# Mutating a minibinder against a DUF6922 domain-containing protein

The target is a DUF6922 domain-containing protein from Bacteroidota, and the sequence used may be a single domain of it. The binding site is a mostly helical surface where phenylalanines and leucines lie among polar and charged residues.

Target sequence: MDKRNISPKDFSPHLFWDVDAEKLDMLENKRIIIERVFTMGDLKDLKLLFLFYSKADIIQELKNAGSLDKKTLNFASFFFNLPKSDFKCYRKTQSNQAHWNY

Starting design, an 80-residue minibinder: SSLEKRLLRLIRKAKNIGVNPLAYQFTYDLVTQMIKNGASRKAIRKVLRRFRRYLYENAGESEEELEEEEEEEEEEEEEQ

Folding the sequences together gives this model.
Amino acid sequence: MDKRNISPKDFSPHLFWDVDAEKLDMLENKRIIIERVFTMGDLKDLKLLFLFYSKADIIQELKNAGSLDKKTLNFASFFFNLPKSDFKCYRKTQSNQAHWNY
Amino acid sequence: SSLEKRLLRLIRKAKNIGVNPLAYQFTYDLVTQMIKNGASRKAIRKVLRRFRRYLYENAGESEEELEEEEEEEEEEEEEQ
């Protein structure tokens, strides 16, 4: 698939259950699209993400996300081989989290 | 192969732990492509070890416990 033909509608519809996917833009809304794929996407969605975005952009958006659930954070850390401490939301979760092992 | 058997065992563990399904979907796709492309056994084992460490971190096991389990599994494979 050509990178320039990729749109939010090419991703699994369940990723955007709470918004109108027709209103999402790959460039303006990249953080939510990246977060949703890492949270609840399948492998096809993940591959599509890397067709459109650079690895560096994906990493930066996940590192700077204000809120990722524990399961998503653990997967992103594993997938990119990055320590959890690289992620902003890891450091911010003390008030909203038990220990990461739960 | 023994590496494929190890992969499937780890995927079963991953499902039982309840990790993000992308983790084992990605690992399955990666390892099967590595096998198809003739990657060395050492390279494939490195991927599987990293996946296993991820699984035990999600289950709350220490690095020391993970290392002991890795050594036991390697010994079992060498007995073949």
């Amino acid at each position: 698939m050509d990178k320039r033909n990729i749109s939010p509608k090419d991703f699994s519809p369940h990723l955007f259950w709470d918004v109108d996917a027709e209103k999402l833009d790959m460039l303006e809304n990249k953080r939510i699209i990246i977060e949703r794929v890492f949270t609840m996407g399948d492998l096809k969605d993940l591959k599509l993400l890397f067709l459109f975005y650079s690895k560096a952009d994906i990493i930066q958006e996940l590192k700077n996300a204000g809120s990722l659930d524990k399961k998503t954070l653990n997967f992103a850390s594993f997938f990119f081989n990055l320590p959890k401490s690289d992620f902003k939301c890891y450091r911010k979760t003390q008030s909203n989290q038990a220990h990461w092992n739960y | 192969s023994s590496l494929e058997k190890r992969l499937l065992r780890l995927i079963r563990k991953a499902k039982n732990i309840g990790v993000n399904p992308l983790a084992y979907q990605f690992t399955y796709d990666l390892v099967t492509q590595m096998i198809k492309n003739g990657a060395s056994r050492k390279a494939i084992r490195k991927v599987l070890r990293r996946f296993r460490r991820y699984l035990y971190e999600n289950a709350g096991e220490s690095e020391e416990e993970l290392e002991e389990e890795e050594e036991e599994e390697e010994e079992e494979e060498e007995e073949q």

The binder meets the target through its second and third helices and the loop preceding the second. Each step mutates the running best, which is initially the starting design. All structures and outcomes here are computed predictions, not measurements.

## 1. Binder positions 20, 23, 50 and 54

Applied to the running best, N20D + A23M + R50N + Y54M is predicted to disfavor binding strongly. Binder Asn20 and Arg50 originally hydrogen-bond to the target backbone at Phe38 and Phe78, respectively, while Ala23 and Tyr54 lie against target Phe75 and Phe78. The variant cannot be placed reliably, so its contacts are unknown.

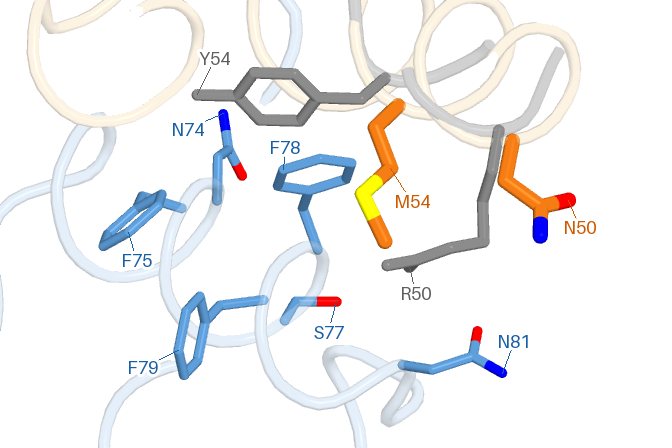
R50N and Y54M, with the variant overlaid on the earlier pose near target Asn74, Phe75, Phe78 and Asn81; old side chains are gray, new ones orange and target residues blue. Throughout, dashed lines are the polar contacts of just the one model drawn; the text counts only contacts that most of the models share.

## 2. Binder positions 22, 51, 54 and 58

In this model, L22Q + F51A + Y54F + N58Q appears to leave the binder far worse at binding the target. No dependable complex emerges. Binder Leu22 normally nestles among target Phe38, Gly41, Asp42, Leu46 and Phe75, and Phe51 rests on target Phe78. Making one polar and truncating the other plausibly costs hydrophobic contact, although neither mutation is isolated.

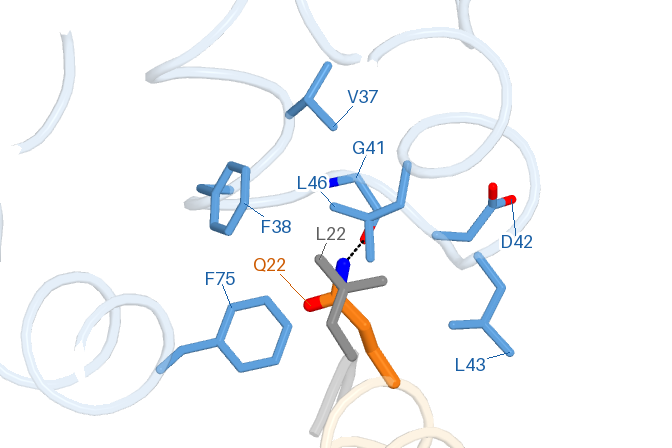
L22Q beside target Phe38, Gly41, Asp42, Leu46 and Phe75.

## 3. Binder positions 20, 25, 51 and 54

The modelled complex with N20S + Q25D + F51Q + Y54M is likely much looser than with the running best. Ser20 makes no lasting target contact, and Asp25 touches target Leu43 without the backbone hydrogen bond of Gln25. Gln51 only grazes target Phe78, while Met54 keeps that ring but loses target Asn74 and Phe75. Binder Arg50 also loses its hydrogen bond, and new contacts elsewhere apparently do not compensate.

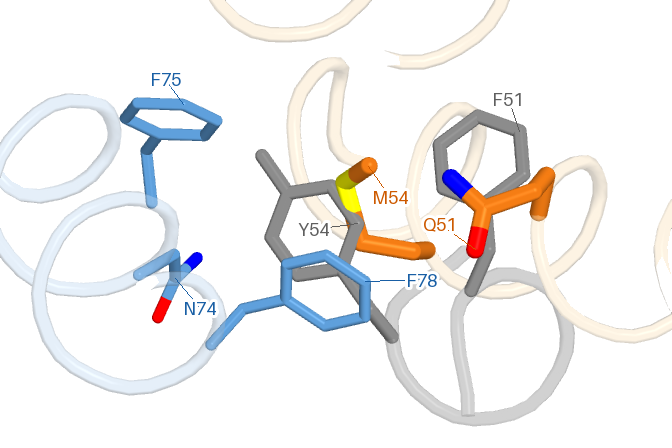
Y54M and F51Q near target Asn74, Phe75 and Phe78.

## 4. Binder positions 20, 22, 50 and 57

The N20V + L22V + R50E + E57F variant is predicted to bind far less strongly than the running best. Val20 contacts target Thr39 and Phe75, but its side chain cannot hydrogen-bond. Val22 gains a backbone hydrogen bond with target Gly41 yet no longer reaches Phe38. In helix 3, Glu50 hardly meets target Phe78, and Phe57 forfeits the salt bridge to target Lys84.

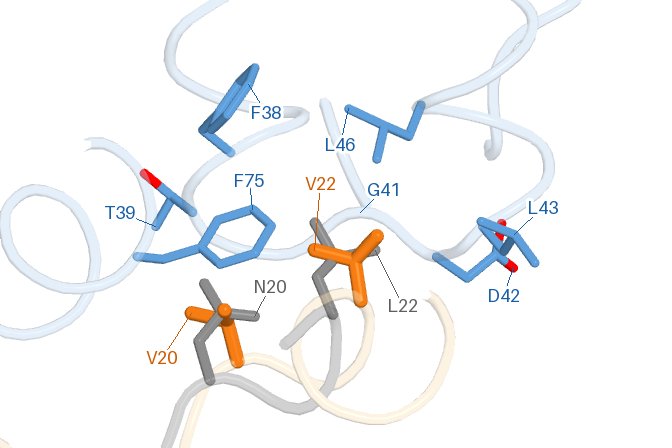
L22V and N20V near target Phe38, Thr39, Gly41 and Phe75.

## 5. Binder positions 22, 50, 54 and 57

L22V + R50A + Y54E + E57K, applied to this binder, yields a much looser predicted binder of the target. Its placement is too uncertain to assign contacts. The mutations shorten Leu22 and Arg50, swap an aromatic ring for a charge, and put lysine where Glu57 pairs with target Lys84, which could cause repulsion.

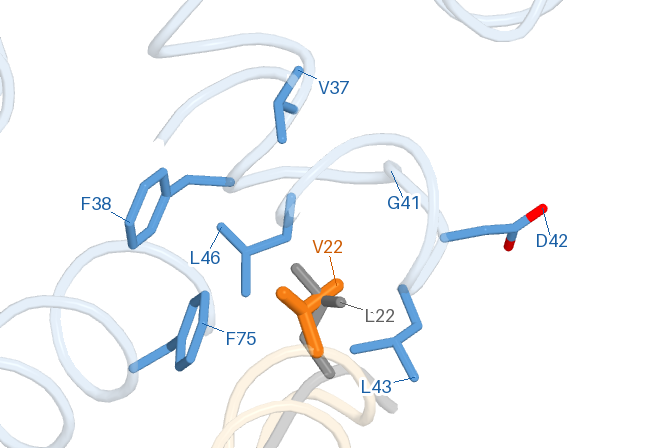
L22V among target Phe38, Gly41, Leu46 and Phe75.

## 6. Binder positions 18, 25, 29 and 54

Applied to the running best, G18P + Q25T + D29E + Y54E disfavors predicted binding. Pro18 loses the loop's backbone hydrogen bond to target Lys71, Thr25 loses the bond to target Leu43, and Glu29 misses the salt bridge to target Lys47. Glu54 stays against target Asn74 and Phe78 and hydrogen-bonds to the Phe75 backbone. That gain, and a new bond from binder Asn20 to target Thr72, seem insufficient to offset the losses.

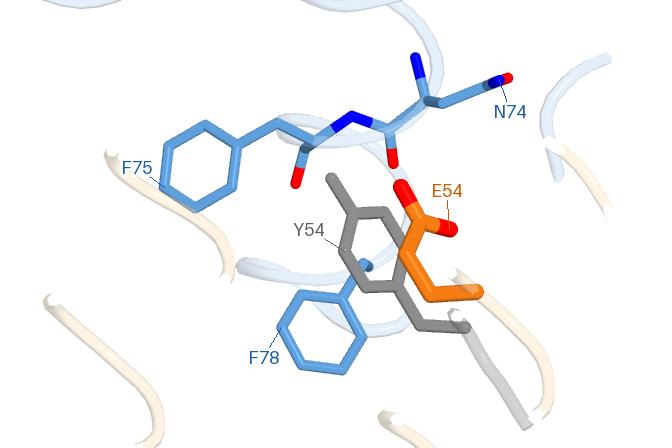
Y54E beside target Asn74, Phe75 and Phe78.

## 7. Binder positions 23 and 25

In this model, A23G + Q25L appears to leave the binder better at binding the target. Both helix 2 positions actually lose contact: Gly23 only brushes target Phe75 and Phe78, and Leu25 skims target Leu43 without glutamine's hydrogen bond. However, binder Asn20 gains a hydrogen bond to target Thr72. A subtle reseating of the loop may help, though the same bond appeared in the poorer step 6 variant. Both mutations are carried forward.

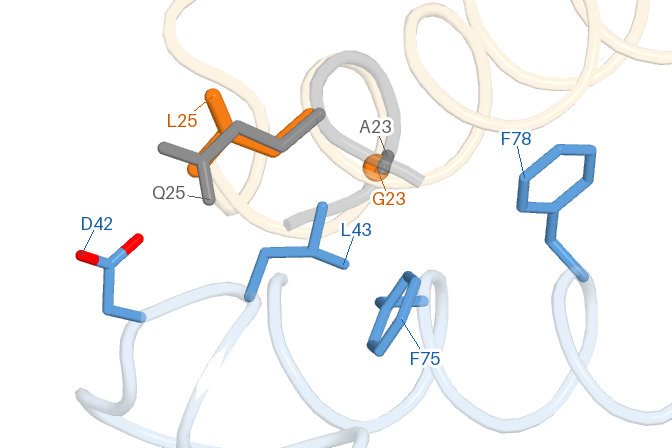
A23G and Q25L near target Asp42, Leu43, Phe75 and Phe78.

## 8. Binder positions 25 and 54

The predicted complex bearing L25K + Y54N is likely much looser than with the running best. Lys25 is as marginal against target Leu43 as leucine was. Asn54 keeps only target Phe78, giving up Asn74 and Phe75, and the binder shifts position. Loss of the broad tyrosine ring is the likelier cause.

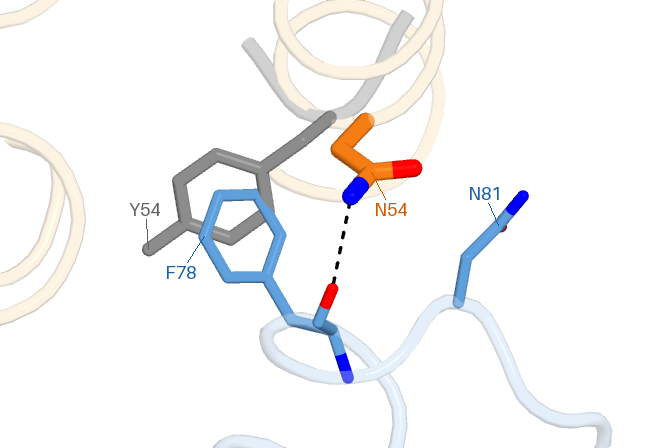
Y54N near target Phe78 and Asn81, with the old binder overlaid on the new pose.

## 9. Binder positions 26 and 50

The F26Y + R50A variant is predicted to bind about as strongly as the running best, and is not kept. Tyr26 preserves phenylalanine's contacts with target Phe78 and Phe79. Ala50 gives up the hydrogen bond to the target Phe78 backbone and the contact with Asn81, and binder Asn58 loses its bond to target Asn74. These polar contacts may contribute little, or Tyr26 may offset their loss.

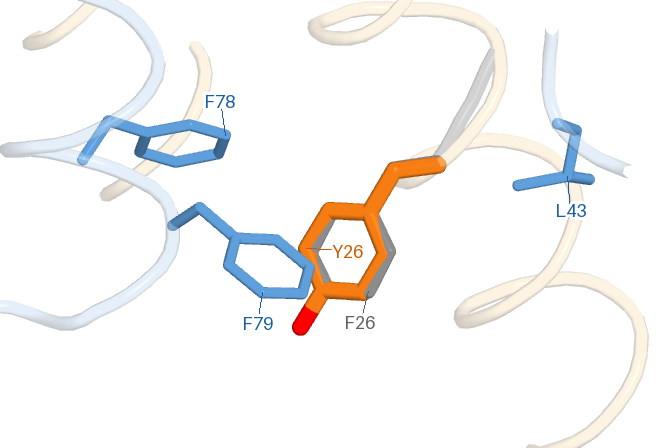
F26Y beside target Leu43, Phe78 and Phe79.

## 10. Binder positions 26 and 51

F26L + F51K yields a far looser binder of the target in the prediction. No trustworthy arrangement is found. Both original rings contact target Phe78, and binder Phe26 also meets Phe79. A smaller aliphatic group and a charged one are presumably poor substitutes on this aromatic patch.

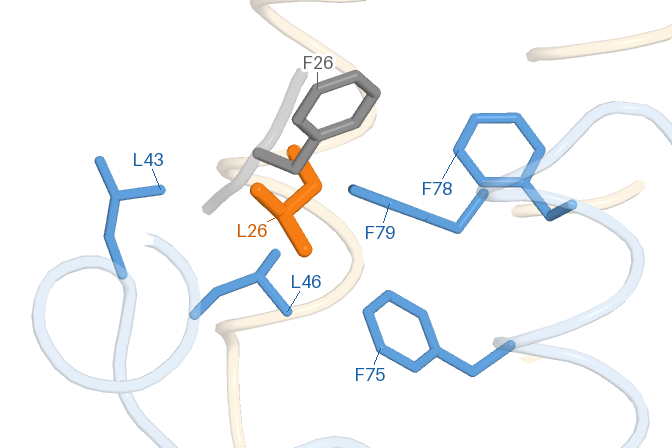
F26L near target Leu43, Phe75, Phe78 and Phe79.

## 11. Binder positions 26, 58, 65 and 72

Applied to the running best, F26Y + N58A + E65A + E72A is predicted to favor binding. Tyr26 again lies against target Phe78 and Phe79, while Ala58 drops the hydrogen bond to target Asn74. Positions 65 and 72, in helix 4, have no steady target contact before or after. The contacts do not explain the gain. Alanine may stabilize the helices or relieve crowded negative charge, but no mutation can be credited alone. All four are carried forward.

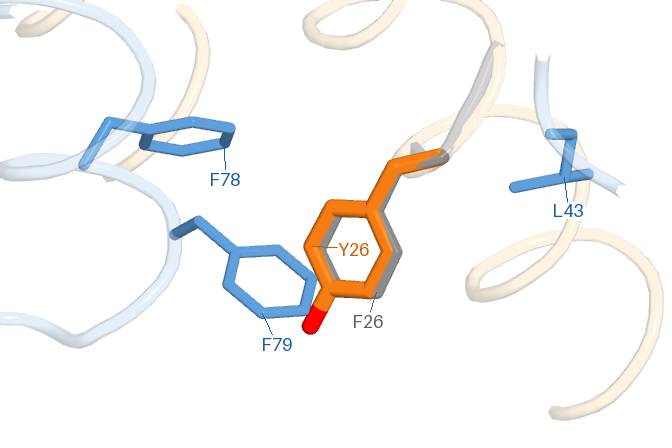
F26Y alongside target Leu43, Phe78 and Phe79.

## 12. Binder positions 55 and 80

In this model, L55V + Q80N appears to leave the binder no better or worse at binding the target. Neither position, in helix 3 and at the chain's end, engages the target consistently. Binder Tyr26 loses contact with target Phe78 at no evident cost. The running best is unchanged.

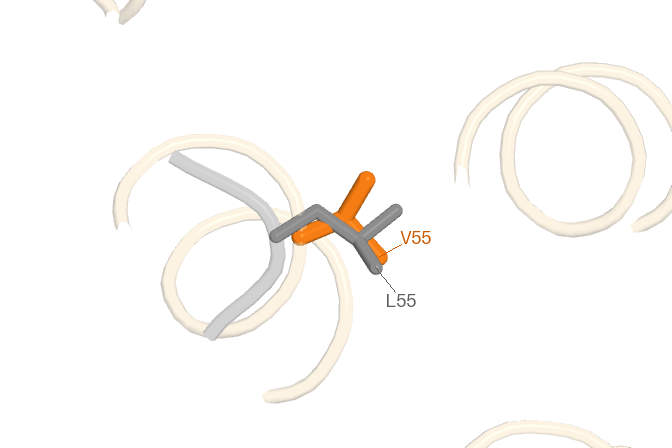
L55V, with no target residue close enough to be drawn.

## 13. Binder positions 18, 26, 54 and 57

The modelled complex with G18A + Y26K + Y54F + E57D is likely far looser than with the running best. The binder finds no convincing position. Lys26 replaces the ring facing target Phe78 and Phe79 with a charge, the most drastic change chemically. The subtler mutations could also disturb the contacts with target Lys71, Asn74 and Lys84.

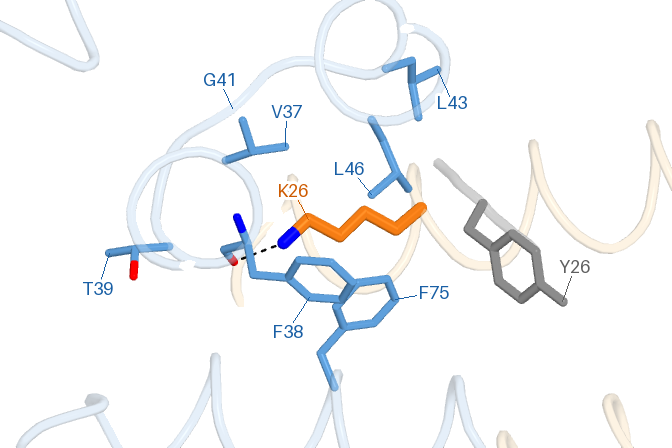
Y26K near target Phe38, Leu43, Leu46 and Phe75.

## 14. Binder positions 27 and 51

The T27S + F51W variant is expected to bind far less strongly than the running best. Ser27 loses threonine's faint contact with target Phe78, while Trp51 still rests on that ring. These small differences do not account for the drop. The bulkier indole may fit poorly between the binder's helices, so aromatic character alone may not suffice.

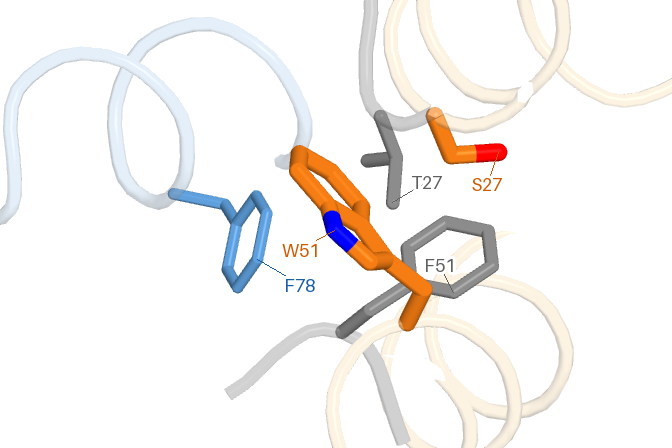
F51W and T27S beside target Phe78.

## 15. Binder positions 27, 51, 54 and 58

T27S + F51E + Y54F + A58M yields a much looser predicted binder of the target. No reliable binding geometry results. Glu51 puts a carboxylate where a ring met target Phe78, a likely mismatch. Met58 also adds bulk where alanine just reaches target Asn74, and the individual effects cannot be separated.

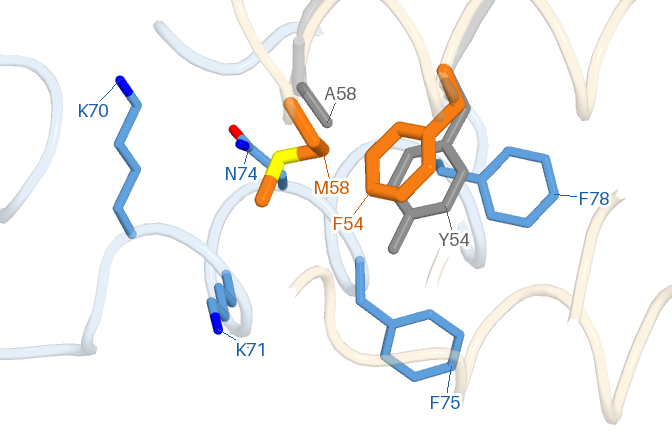
Y54F and A58M near target Lys71, Asn74, Phe75 and Phe78, with the variant overlaid on the earlier pose.

## 16. Binder positions 5 and 50

Applied to the running best, K5R + R50A is roughly binding-neutral in the prediction, and is not kept. Position 5, in helix 1, has no stable target contact either way. Ala50 again sheds the hydrogen bond to target Phe78 and the contact with Asn81. Together with step 9, this suggests that Arg50 is dispensable despite its contacts.

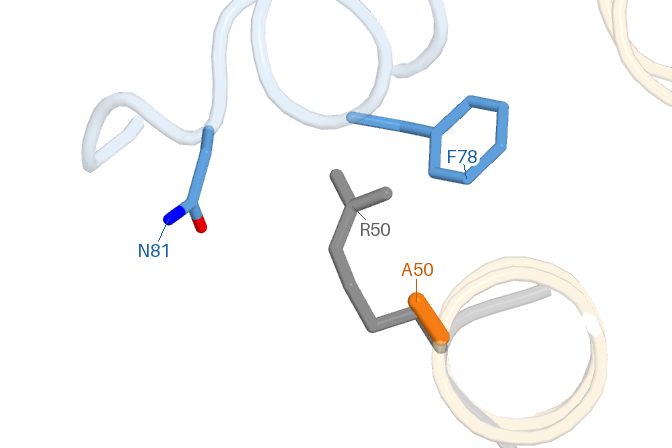
R50A near target Phe78 and Asn81.

## 17. Binder positions 22, 54, 57 and 58

In this model, L22F + Y54F + E57Q + A58S appears to leave the binder far worse at binding the target. The complex is too uncertain to interpret. Phe22 may overfill the space that leucine occupies between target Phe38, Leu46 and Phe75, and Gln57 lacks the charge to pair with target Lys84. Y54F recurs in variants that cannot be placed, but always with other mutations, so the role of the hydroxyl is unresolved.

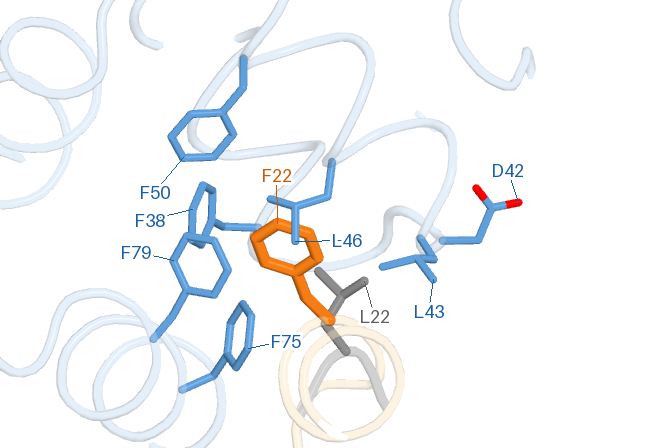
L22F near target Phe38, Leu46 and Phe75, with the variant overlaid on the earlier pose.

## 18. Binder positions 36 and 68

The predicted complex bearing K36A + E68A is likely no different in strength from the running best, which is retained. Neither position, in helices 2 and 4, holds a target contact before or after. Replacing outlying charges with alanine therefore does not appear to help as a rule.

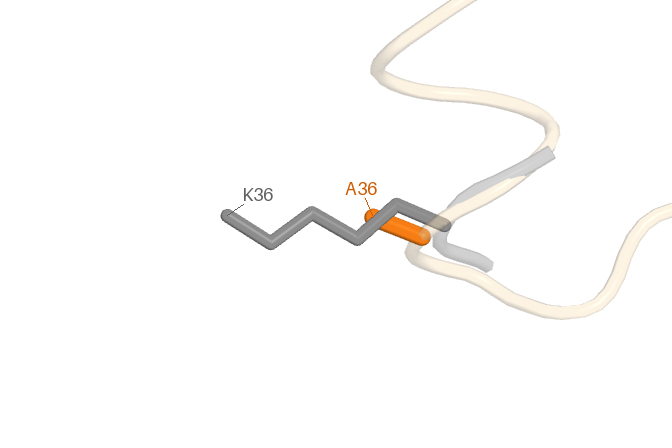
K36A, with no target residue near enough to be shown.

## 19. Binder positions 19 and 54

The V19W + Y54V variant is predicted to bind far less strongly than the running best. In the loop, Val19 hardly reaches target Lys71, whereas Trp19 spreads across Lys71, Asn74 and Phe75. Val54 keeps target Asn74 and Phe78 but loses Phe75. Despite other new contacts, binder Leu22 loses target Phe38 and binder Asp29 loses its salt bridge to target Lys47. The added bulk may displace useful interactions.

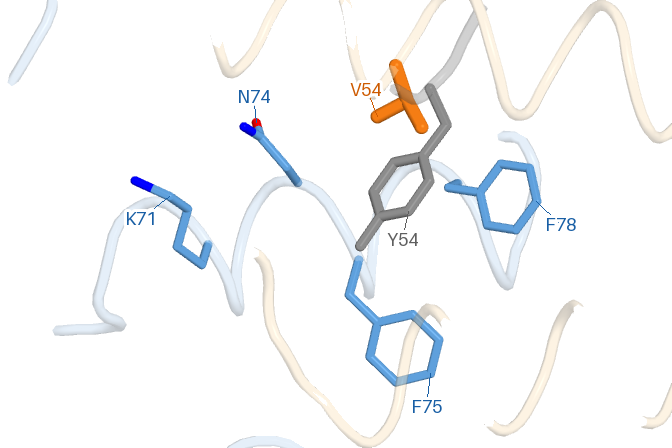
Y54V near target Lys71, Asn74, Phe75 and Phe78.

## The overall best design

The step 11 design is best overall. It carries A23G + Q25L + F26Y + N58A + E65A + E72A and is predicted to bind better than the start, with a confidently modelled interface.

Final sequence: SSLEKRLLRLIRKAKNIGVNPLGYLYTYDLVTQMIKNGASRKAIRKVLRRFRRYLYEAAGESEEALEEEEEAEEEEEEEQ

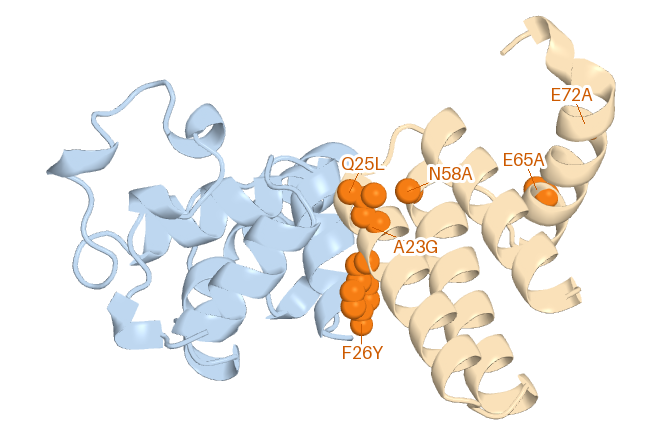
The final complex, with the target pale blue, the binder pale orange and side chains that differ from the start as orange spheres.

## What this target wants from a binder

The predictions favor close hydrophobic coverage of the target's phenylalanines. That means leucine at binder position 22 against target Phe38, Leu46 and Phe75, and phenylalanine or tyrosine at 26 against Phe78 and Phe79. In helix 3, it means phenylalanine at 51 against target Phe78 and tyrosine at 54 across Asn74, Phe75 and Phe78. Every variant altering position 22, 51 or 54 fares worse, though always with accompanying mutations.

Around this core, the favored designs keep binder Gly18 hydrogen-bonded to target Lys71, and Asn20 to target Thr72 and the Phe38 backbone. They also pair binder Asp29 and Glu57 with target Lys47 and Lys84. The hydrogen bonds of binder Gln25, Arg50 and Asn58 appear expendable, and glycine is accommodated at 23.

The predictions argue against putting charged or small polar side chains in place of the core leucine and rings, and against giving up the salt bridges. Extra bulk at binder positions 19, 22 and 51 is also suspect, since more contact does not necessarily mean tighter predicted binding.